Side-chain preferences of a minibinder against a Brassica golgin

An arginine almost at the end of the target chain marked one extremity of the binding site, a helical stretch where leucines, valines and isoleucines lay among charged residues. The target was the RAB6-interacting golgin from Brassica, possibly a single domain of it, and the binder was a helical minibinder of 77 residues.

Target sequence: MQPTEATRPATADQSRRLKDELSESMSFSSQMKKEDEELSVKALSAFKAKEDEIEKKKMEIRERVLAQLGRVEDETKRLALIREV

Starting binder: SSKKLSKMTVDDVVEEVERMFSNPDVDIESVVDFLLEVVRAHGDPDFSREVKKAVLEVFIVLEIRRWERSEEEEENQ

Predicted structure:
Amino acid sequence: MQPTEATRPATADQSRRLKDELSESMSFSSQMKKEDEELSVKALSAFKAKEDEIEKKKMEIRERVLAQLGRVEDETKRLALIREV
Amino acid sequence: SSKKLSKMTVDDVVEEVERMFSNPDVDIESVVDFLLEVVRAHGDPDFSREVKKAVLEVFIVLEIRRWERSEEEEENQ
């Protein structure tokens, strides 16, 4: 079995260059991944803050609608009282 | 008020509320005034309770839509 494909490995200088290039690539890739993760956390936080503001506004609208229908509720109570008396 | 109002069903009232809300110039107080005219014309607290229940959900949805539209217009200015 041979081996022509067992061509061999780089000399010590070539091995060091490959390690240096891999280390730089992995460091750059790691930095890019960390920056992507930080942007995702910031985007998620901004999204959740926006969702909370929207939900707060919807609750305020619900409260306002209930107040706007308060006149109808008052009339309902008046009609119910008249029926019971 | 009109006998026509006293014969409106709850569904008729909801349809009219939706029609009024489709006009952005319609004042919410005018919609409430309409509801009061109808419930007074019926004179039945059970009908009034059903109208309030049905309109509550519709009012909330339509008021939220109006708010969302006003936000879009402010962003475009």
């Amino acid at each position: 079995m041979q081996p022509t494909e067992a061509t061999r490995p780089a000399t010590a200088d070539q091995s060091r260059r490959l390690k240096d290039e891999l280390s730089e690539s992995m460091s750059f890739s790691s930095q890019m991944k960390k920056e992507d993760e930080e942007l995702s956390v910031k985007a998620l936080s901004a999204f959740k803050a926006k969702e909370d503001e929207i939900e707060k506004k919807k609750m305020e609208i619900r409260e306002r609608v209930l107040a706007q229908l308060g006149r109808v509720e008052d009339e309902t109570k008046r009609l119910a009282l008249i029926r019971e008396v | 008020s009109s006998k026509k109002l006293s014969k409106m069903t709850v569904d008729d009232v909801v349809e009219e509320v939706e029609r009024m809300f489709s006009n952005p110039d319609v004042d919410i107080e005018s919609v409430v005034d309409f509801l009061l005219e109808v419930v007074r014309a019926h004179g039945d607290p059970d009908f009034s309770r059903e109208v309030k229940k049905a309109v509550l959900e519709v009012f909330i949805v339509l008021e939220i839509r109006r708010w969302e539209r006003s936000e879009e217009e402010e962003e475009n200015q």

No experiment underlies the structures or binding outcomes described here; all are computed predictions. In each round a script edited the reference, meaning the best design so far, and the variant was compared with it. Every edit was made in the binder, which initially met the target through its third and fourth helices and the loop between them.

Round 1. With W67->G, predicted binding weakened. The tryptophan, on the binder's fourth helix, had rested against target I54, K57 and I61, whereas glycine made no lasting contact. A new salt bridge between binder E71 and target K57 did not compensate. The broad ring probably mattered because it covered both isoleucines and the hydrocarbon stem of the lysine, although glycine may also have loosened the helix.

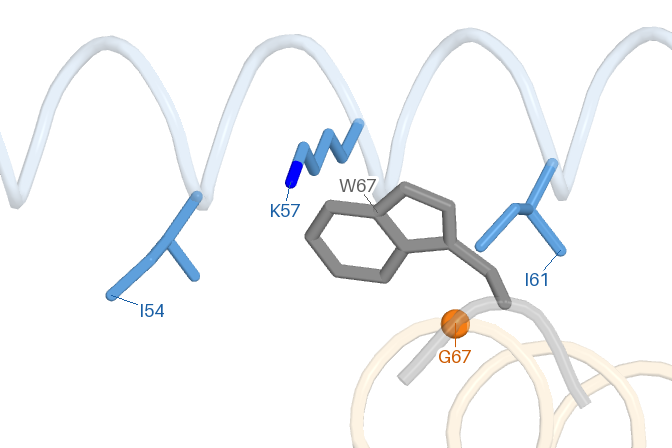
W67->G beside target I54, K57 and I61, with the old side chain in gray, the new residue in orange and target residues in blue. Throughout, dashed lines are the polar contacts of just the one model drawn; only those that persist from model to model count as bonds in the text.

Round 2. Put simply, V32->I left the binder predicted to hold the target about as tightly as before. On the third helix, valine had met target Q68 and R71, while isoleucine retained only R71. The extra carbon was apparently accommodated without benefit, and the reference stood.

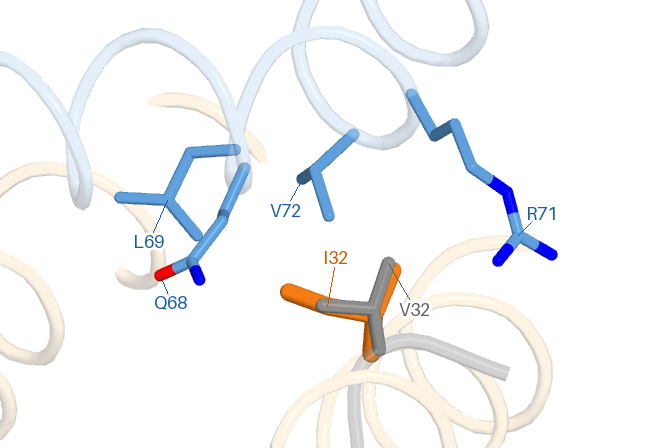
V32->I with target Q68, L69, R71 and V72.

Round 3. For the variant carrying L36->F and I60->V, computed affinity seemed lower than that of the reference. On the third helix, phenylalanine kept the leucine's contacts with target R71 and E75 but lost V72. On the fourth, the shorter valine still reached target R62 but no longer V65. Binder V32 also lost its packing against target R71, and binder R40 its packing against target E75. Poorer coverage of the target's valines was a plausible cause, but neither edit was tested alone.

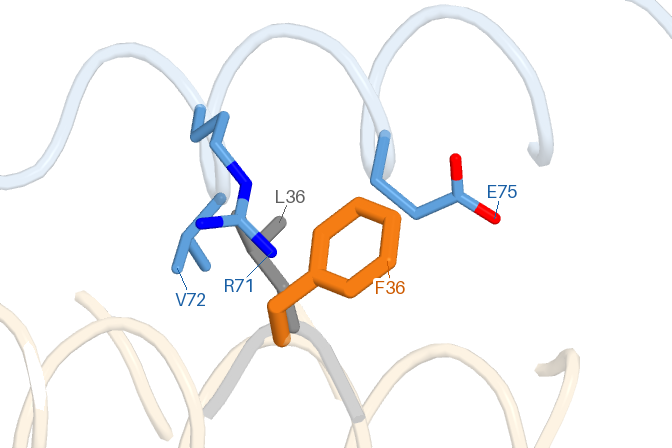
L36->F with target R71, V72 and E75.

Round 4. Following D44->Q and R49->Q, modelled binding was essentially unaltered. The loop aspartate had formed a salt bridge with target R83, and its replacement only grazed L79 and R83. At position 49, on the fourth helix, contact with target T76 gave way to a faint approach to E73 and T76. Neither original interaction appeared essential, perhaps because binder D46 could still pair with the target arginine.

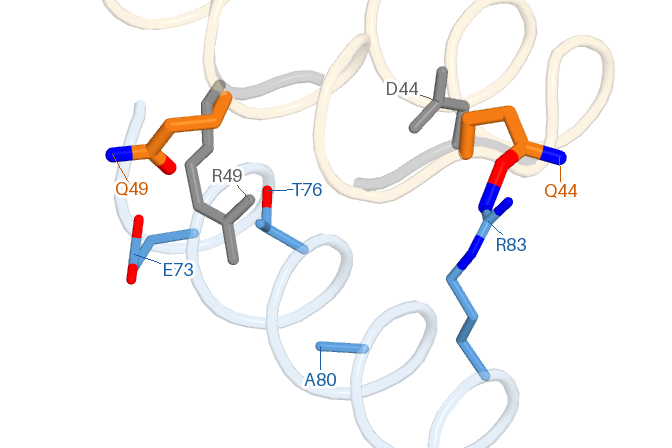
R49->Q and D44->Q with target E73, T76, A80 and R83.

Round 5. E15->A and E72->A, on the binder's second and fourth helices, had a neutral influence on predicted binding. Neither position engaged the target consistently before or after, so removing these negative charges took nothing evident from the interface.

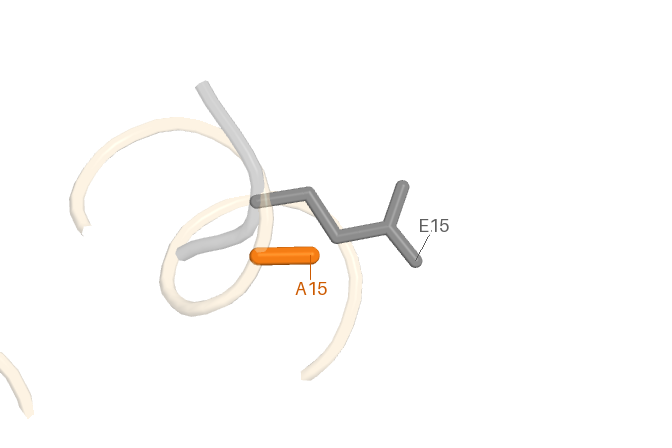
E15->A, with no target residue near enough to be drawn.

Round 6. L56->A together with I64->V appeared neutral in the calculations. Both lay on the fourth helix. Leucine had nestled against target L66 and L69, while alanine merely brushed V65 and L69; valine preserved the isoleucine's contacts with target K58 and I61. The contacts did not explain why so much hydrophobic packing at position 56 could be given up without apparent cost.

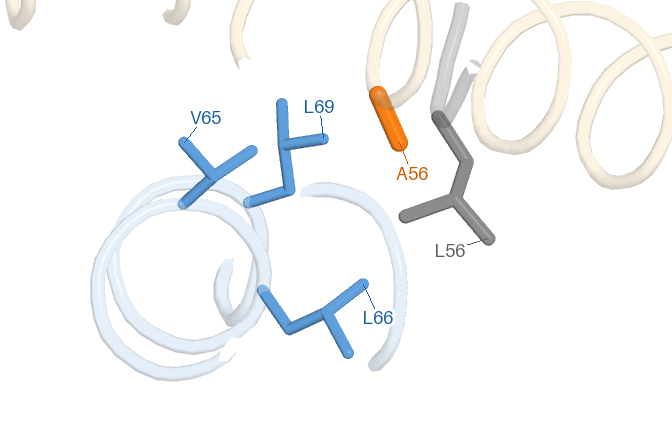
L56->A with target V65, L66 and L69.

Round 7. With I28->L, predicted binding improved, and the variant became the reference. Isoleucine at this third-helix position had contacted only target Q68, whereas leucine extended to R64 and V65 as well. The two side chains are equal in size, but leucine branches farther from the backbone, which probably let it reach the target valine. Leucine also tends to suit helices better. The V65 and Q68 contacts proved the more durable in subsequent models.

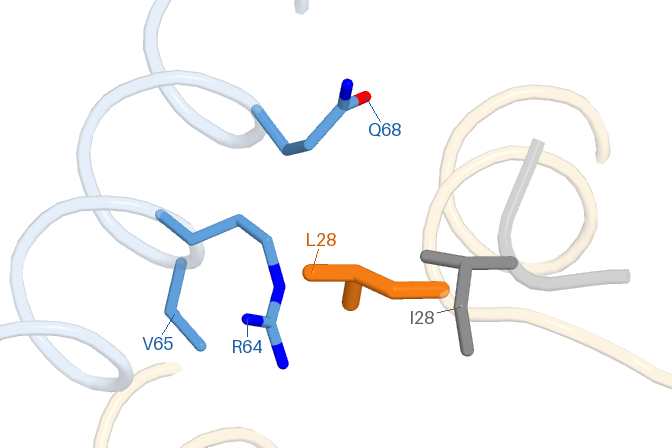
I28->L with target R64, V65 and Q68.

Round 8. In short, D46->F and S48->D made the binder's predicted hold on the target far weaker. Near the start of the fourth helix, phenylalanine gave up the salt bridge to target R83 and found no other partner. Aspartate at 48 still lay against target T76 but lacked the serine's hydrogen bond. Binder P45 also came away from target L79, A80 and R83, a loss that new contact between binder E63 and target I61 did not offset. This end of the interface seemed to have loosened, through the missing salt bridge, the charge placed against the threonine, or both.

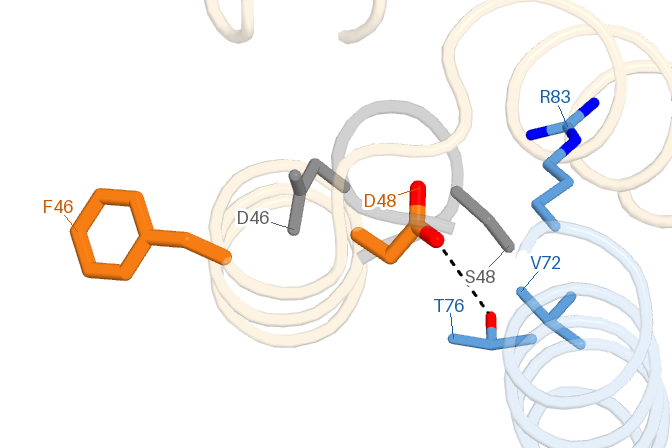
S48->D and D46->F with target V72, T76 and R83.

Round 9. The K4->E variant's predicted affinity seemed the same as that of the reference, which retained L28. The charge reversal lay on the first helix, where neither lysine nor glutamate had any stable contact with the target.

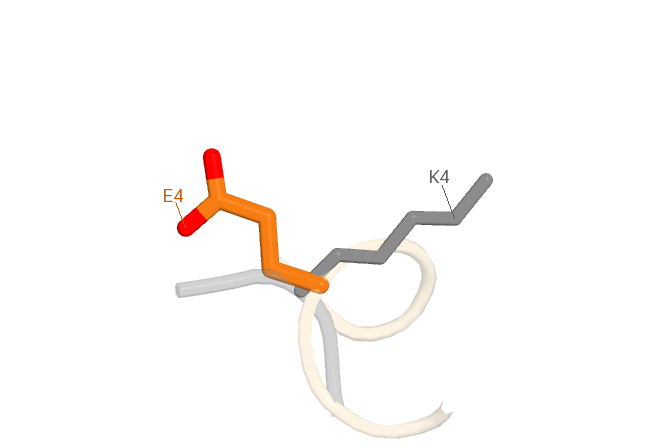
K4->E, with no target residue within drawing range.

Round 10. Following S48->G and F59->V, modelled binding was enhanced, and both edits were carried forward with L28 as the new reference. Glycine surrendered the hydrogen bond to target T76 and only skimmed V72 and T76. Farther along the fourth helix, valine kept the phenylalanine's contact with target V65 but not with L69, while binder E63 gained contact with V65. The lost contacts offered no direct explanation. Smaller side chains may have let the helix settle more comfortably, but the credit could not be assigned to either edit.

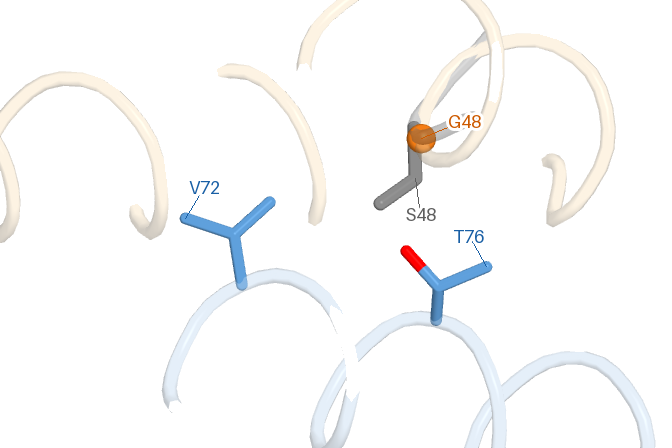
S48->G with target V72 and T76.

Round 11. D46->Y and W67->G, at opposite ends of the binding region, disfavored binding in the prediction. Tyrosine lost the aspartate's salt bridge to target R83, and the bridge from binder D44 disappeared too. Glycine again left target I54, K57 and I61 without the tryptophan's cover. Binder L28, E63 and E71 gained contacts with target R64, I61 and K57 respectively, to no net advantage. Since W67->G alone had lowered predicted binding in round 1, the tyrosine's share remained uncertain.

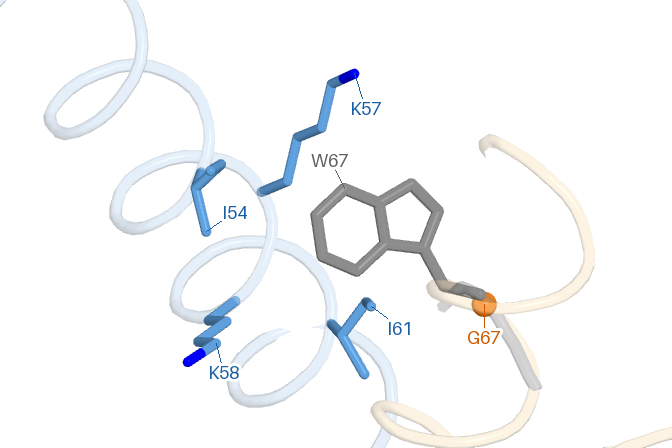
W67->G with target I54, K57, K58 and I61.

Round 12. According to the model, K52->L with L56->A appeared to be neutral. Leucine at 52, on the fourth helix, lost the lysine's salt bridge to target E73 but stayed against that residue and added V72. Alanine at 56 kept only a glancing contact with target L69. Nearby, binder I60 gained target L66 while binder V55 lost target L69. New nonpolar contacts may have balanced the losses, and the reference was unchanged.

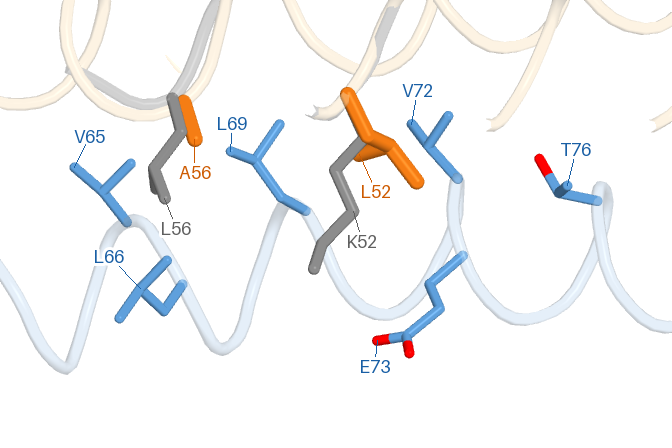
K52->L and L56->A with target V65, L66, L69, V72, E73 and T76.

Round 13. With V39->Y and E57->W, predicted binding weakened greatly. On the third helix, valine had sat at the margin of contact with target V72, E75, T76 and L79; on the fourth, glutamate had formed a salt bridge with target R62. The variant could not be placed reliably on the target, so its contacts could not be read. Crowding by either large ring and loss of the charge pair were possible causes.

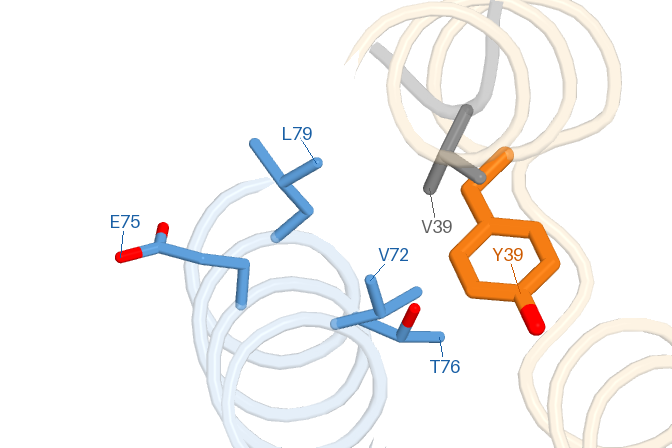
V39->Y with target V72, E75, T76 and L79.

Round 14. Simply stated, V39->L and L56->I left the binder's predicted grip much as it was. Leucine at 39 made definite contact with target E75, where valine had only come close, and isoleucine at 56 kept target L69 but lost L66. Position 39 thus seemed to have room for a modestly larger aliphatic group, though the pair brought no gain.

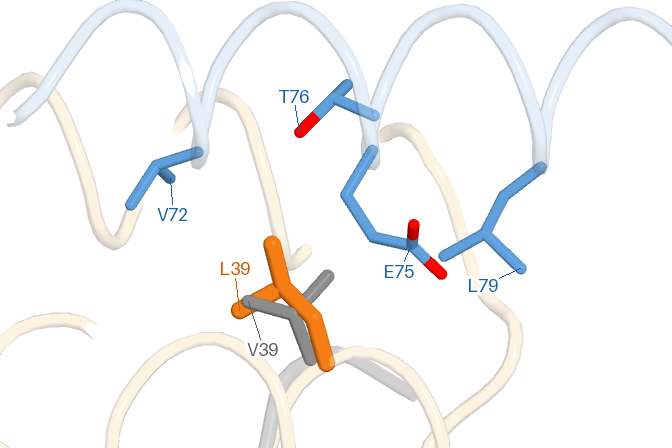
V39->L with target V72, E75, T76 and L79.

Round 15. With L36->I and R40->N on the third helix, computed affinity seemingly matched that of the reference. Isoleucine retained target R71, V72 and E75, including the valine that phenylalanine had lost in round 3. Arginine at 40 had formed a salt bridge with target E75 but lay close to the like-charged R78; asparagine hydrogen-bonded to both and remained against E75. Binder K52 also picked up target L69. Hydrogen bonds and relief from repulsion may have offset the missing salt bridge.

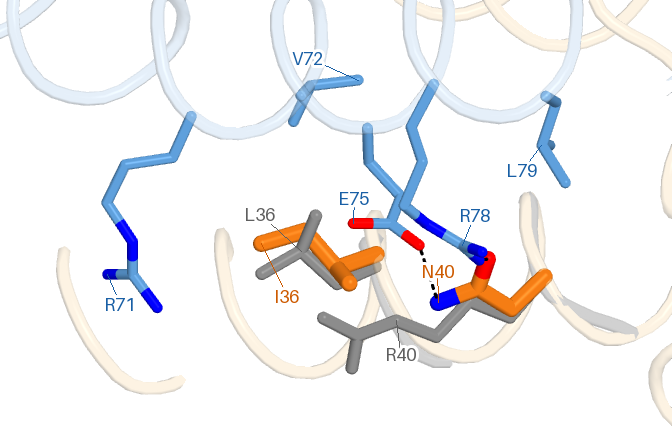
L36->I and R40->N with target R71, V72, E75, R78 and L79.

Round 16. Following L28->N and P45->Y, predicted binding was sharply reduced. Asparagine hydrogen-bonded to target Q68 but lost the leucine's contact with V65. At the start of the fourth helix, proline had fitted against target L79, A80 and R83, whereas tyrosine met T76 and A80. Binder E63 shifted from target V65 to I61, and binder L56 gained V65. Either the polar group at 28 or the loss of the compact, rigid proline could have been responsible.

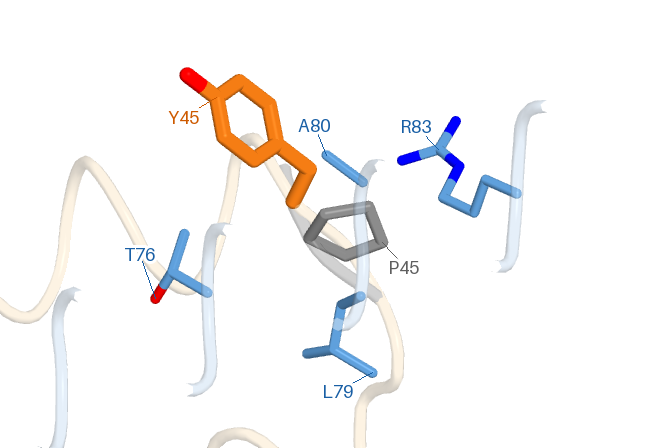
P45->Y with target T76, L79, A80 and R83.

Round 17. G48->A and L56->Q, within the binding region, had no clear influence on modelled binding. Alanine made fuller contact with target T76 than glycine had, and glutamine lay against target L66 and L69 as leucine did, presumably through its methylene groups. Binder V39 gained target E75, binder K52 exchanged its salt bridge with target E73 for contact with L69, and binder V55 lost that leucine. Position 56 again appeared permissive, and neither edit was retained.

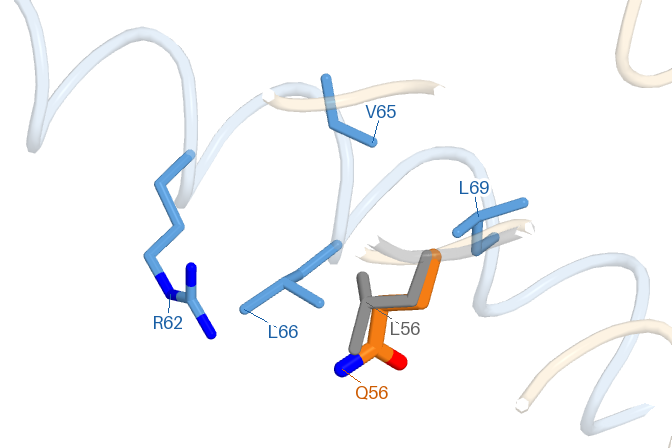
L56->Q with target R62, V65, L66 and L69.

The best design overall was the reference established in round 10, carrying I28->L, S48->G and F59->V. Its predicted binding was far better than that of the starting design, and its interface was modelled with confidence.

Final binder: SSKKLSKMTVDDVVEEVERMFSNPDVDLESVVDFLLEVVRAHGDPDFGREVKKAVLEVVIVLEIRRWERSEEEEENQ

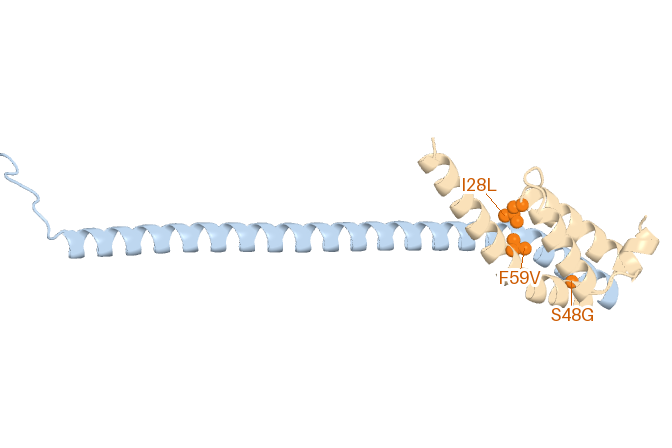
The final complex, with the target in pale blue, the binder in pale orange and side chains that differ from the start as orange spheres.

The predictions favored a binder that covered the target helix from I54 to R83 with well-fitted nonpolar side chains, flanked by complementary charges. The firmest evidence, from single edits, supported tryptophan at binder position 67 over target I54, K57 and I61, and leucine at 28 against target V65 and Q68. Paired edits suggested leucine or isoleucine at 36 against target V72, isoleucine at 60 against target V65, and a small uncharged residue at 48 opposite target T76 together with valine at 59. They also supported keeping binder P45 against target L79 and A80, and the acidic binder D46 beside target R83. Binder D33 and E63 paired with target R71 and R64 but were never edited.

Binder positions 32, 40, 44, 49, 52, 56 and 64 tolerated the replacements tried, and edits away from the interface offered no predicted gain. The clearest thing to avoid was stripping the ring from position 67. With less certainty, because each came with a second edit, the predictions also disfavored aromatic residues at binder positions 36, 39, 45, 46 and 57, asparagine at 28, aspartate at 48 and valine at 60.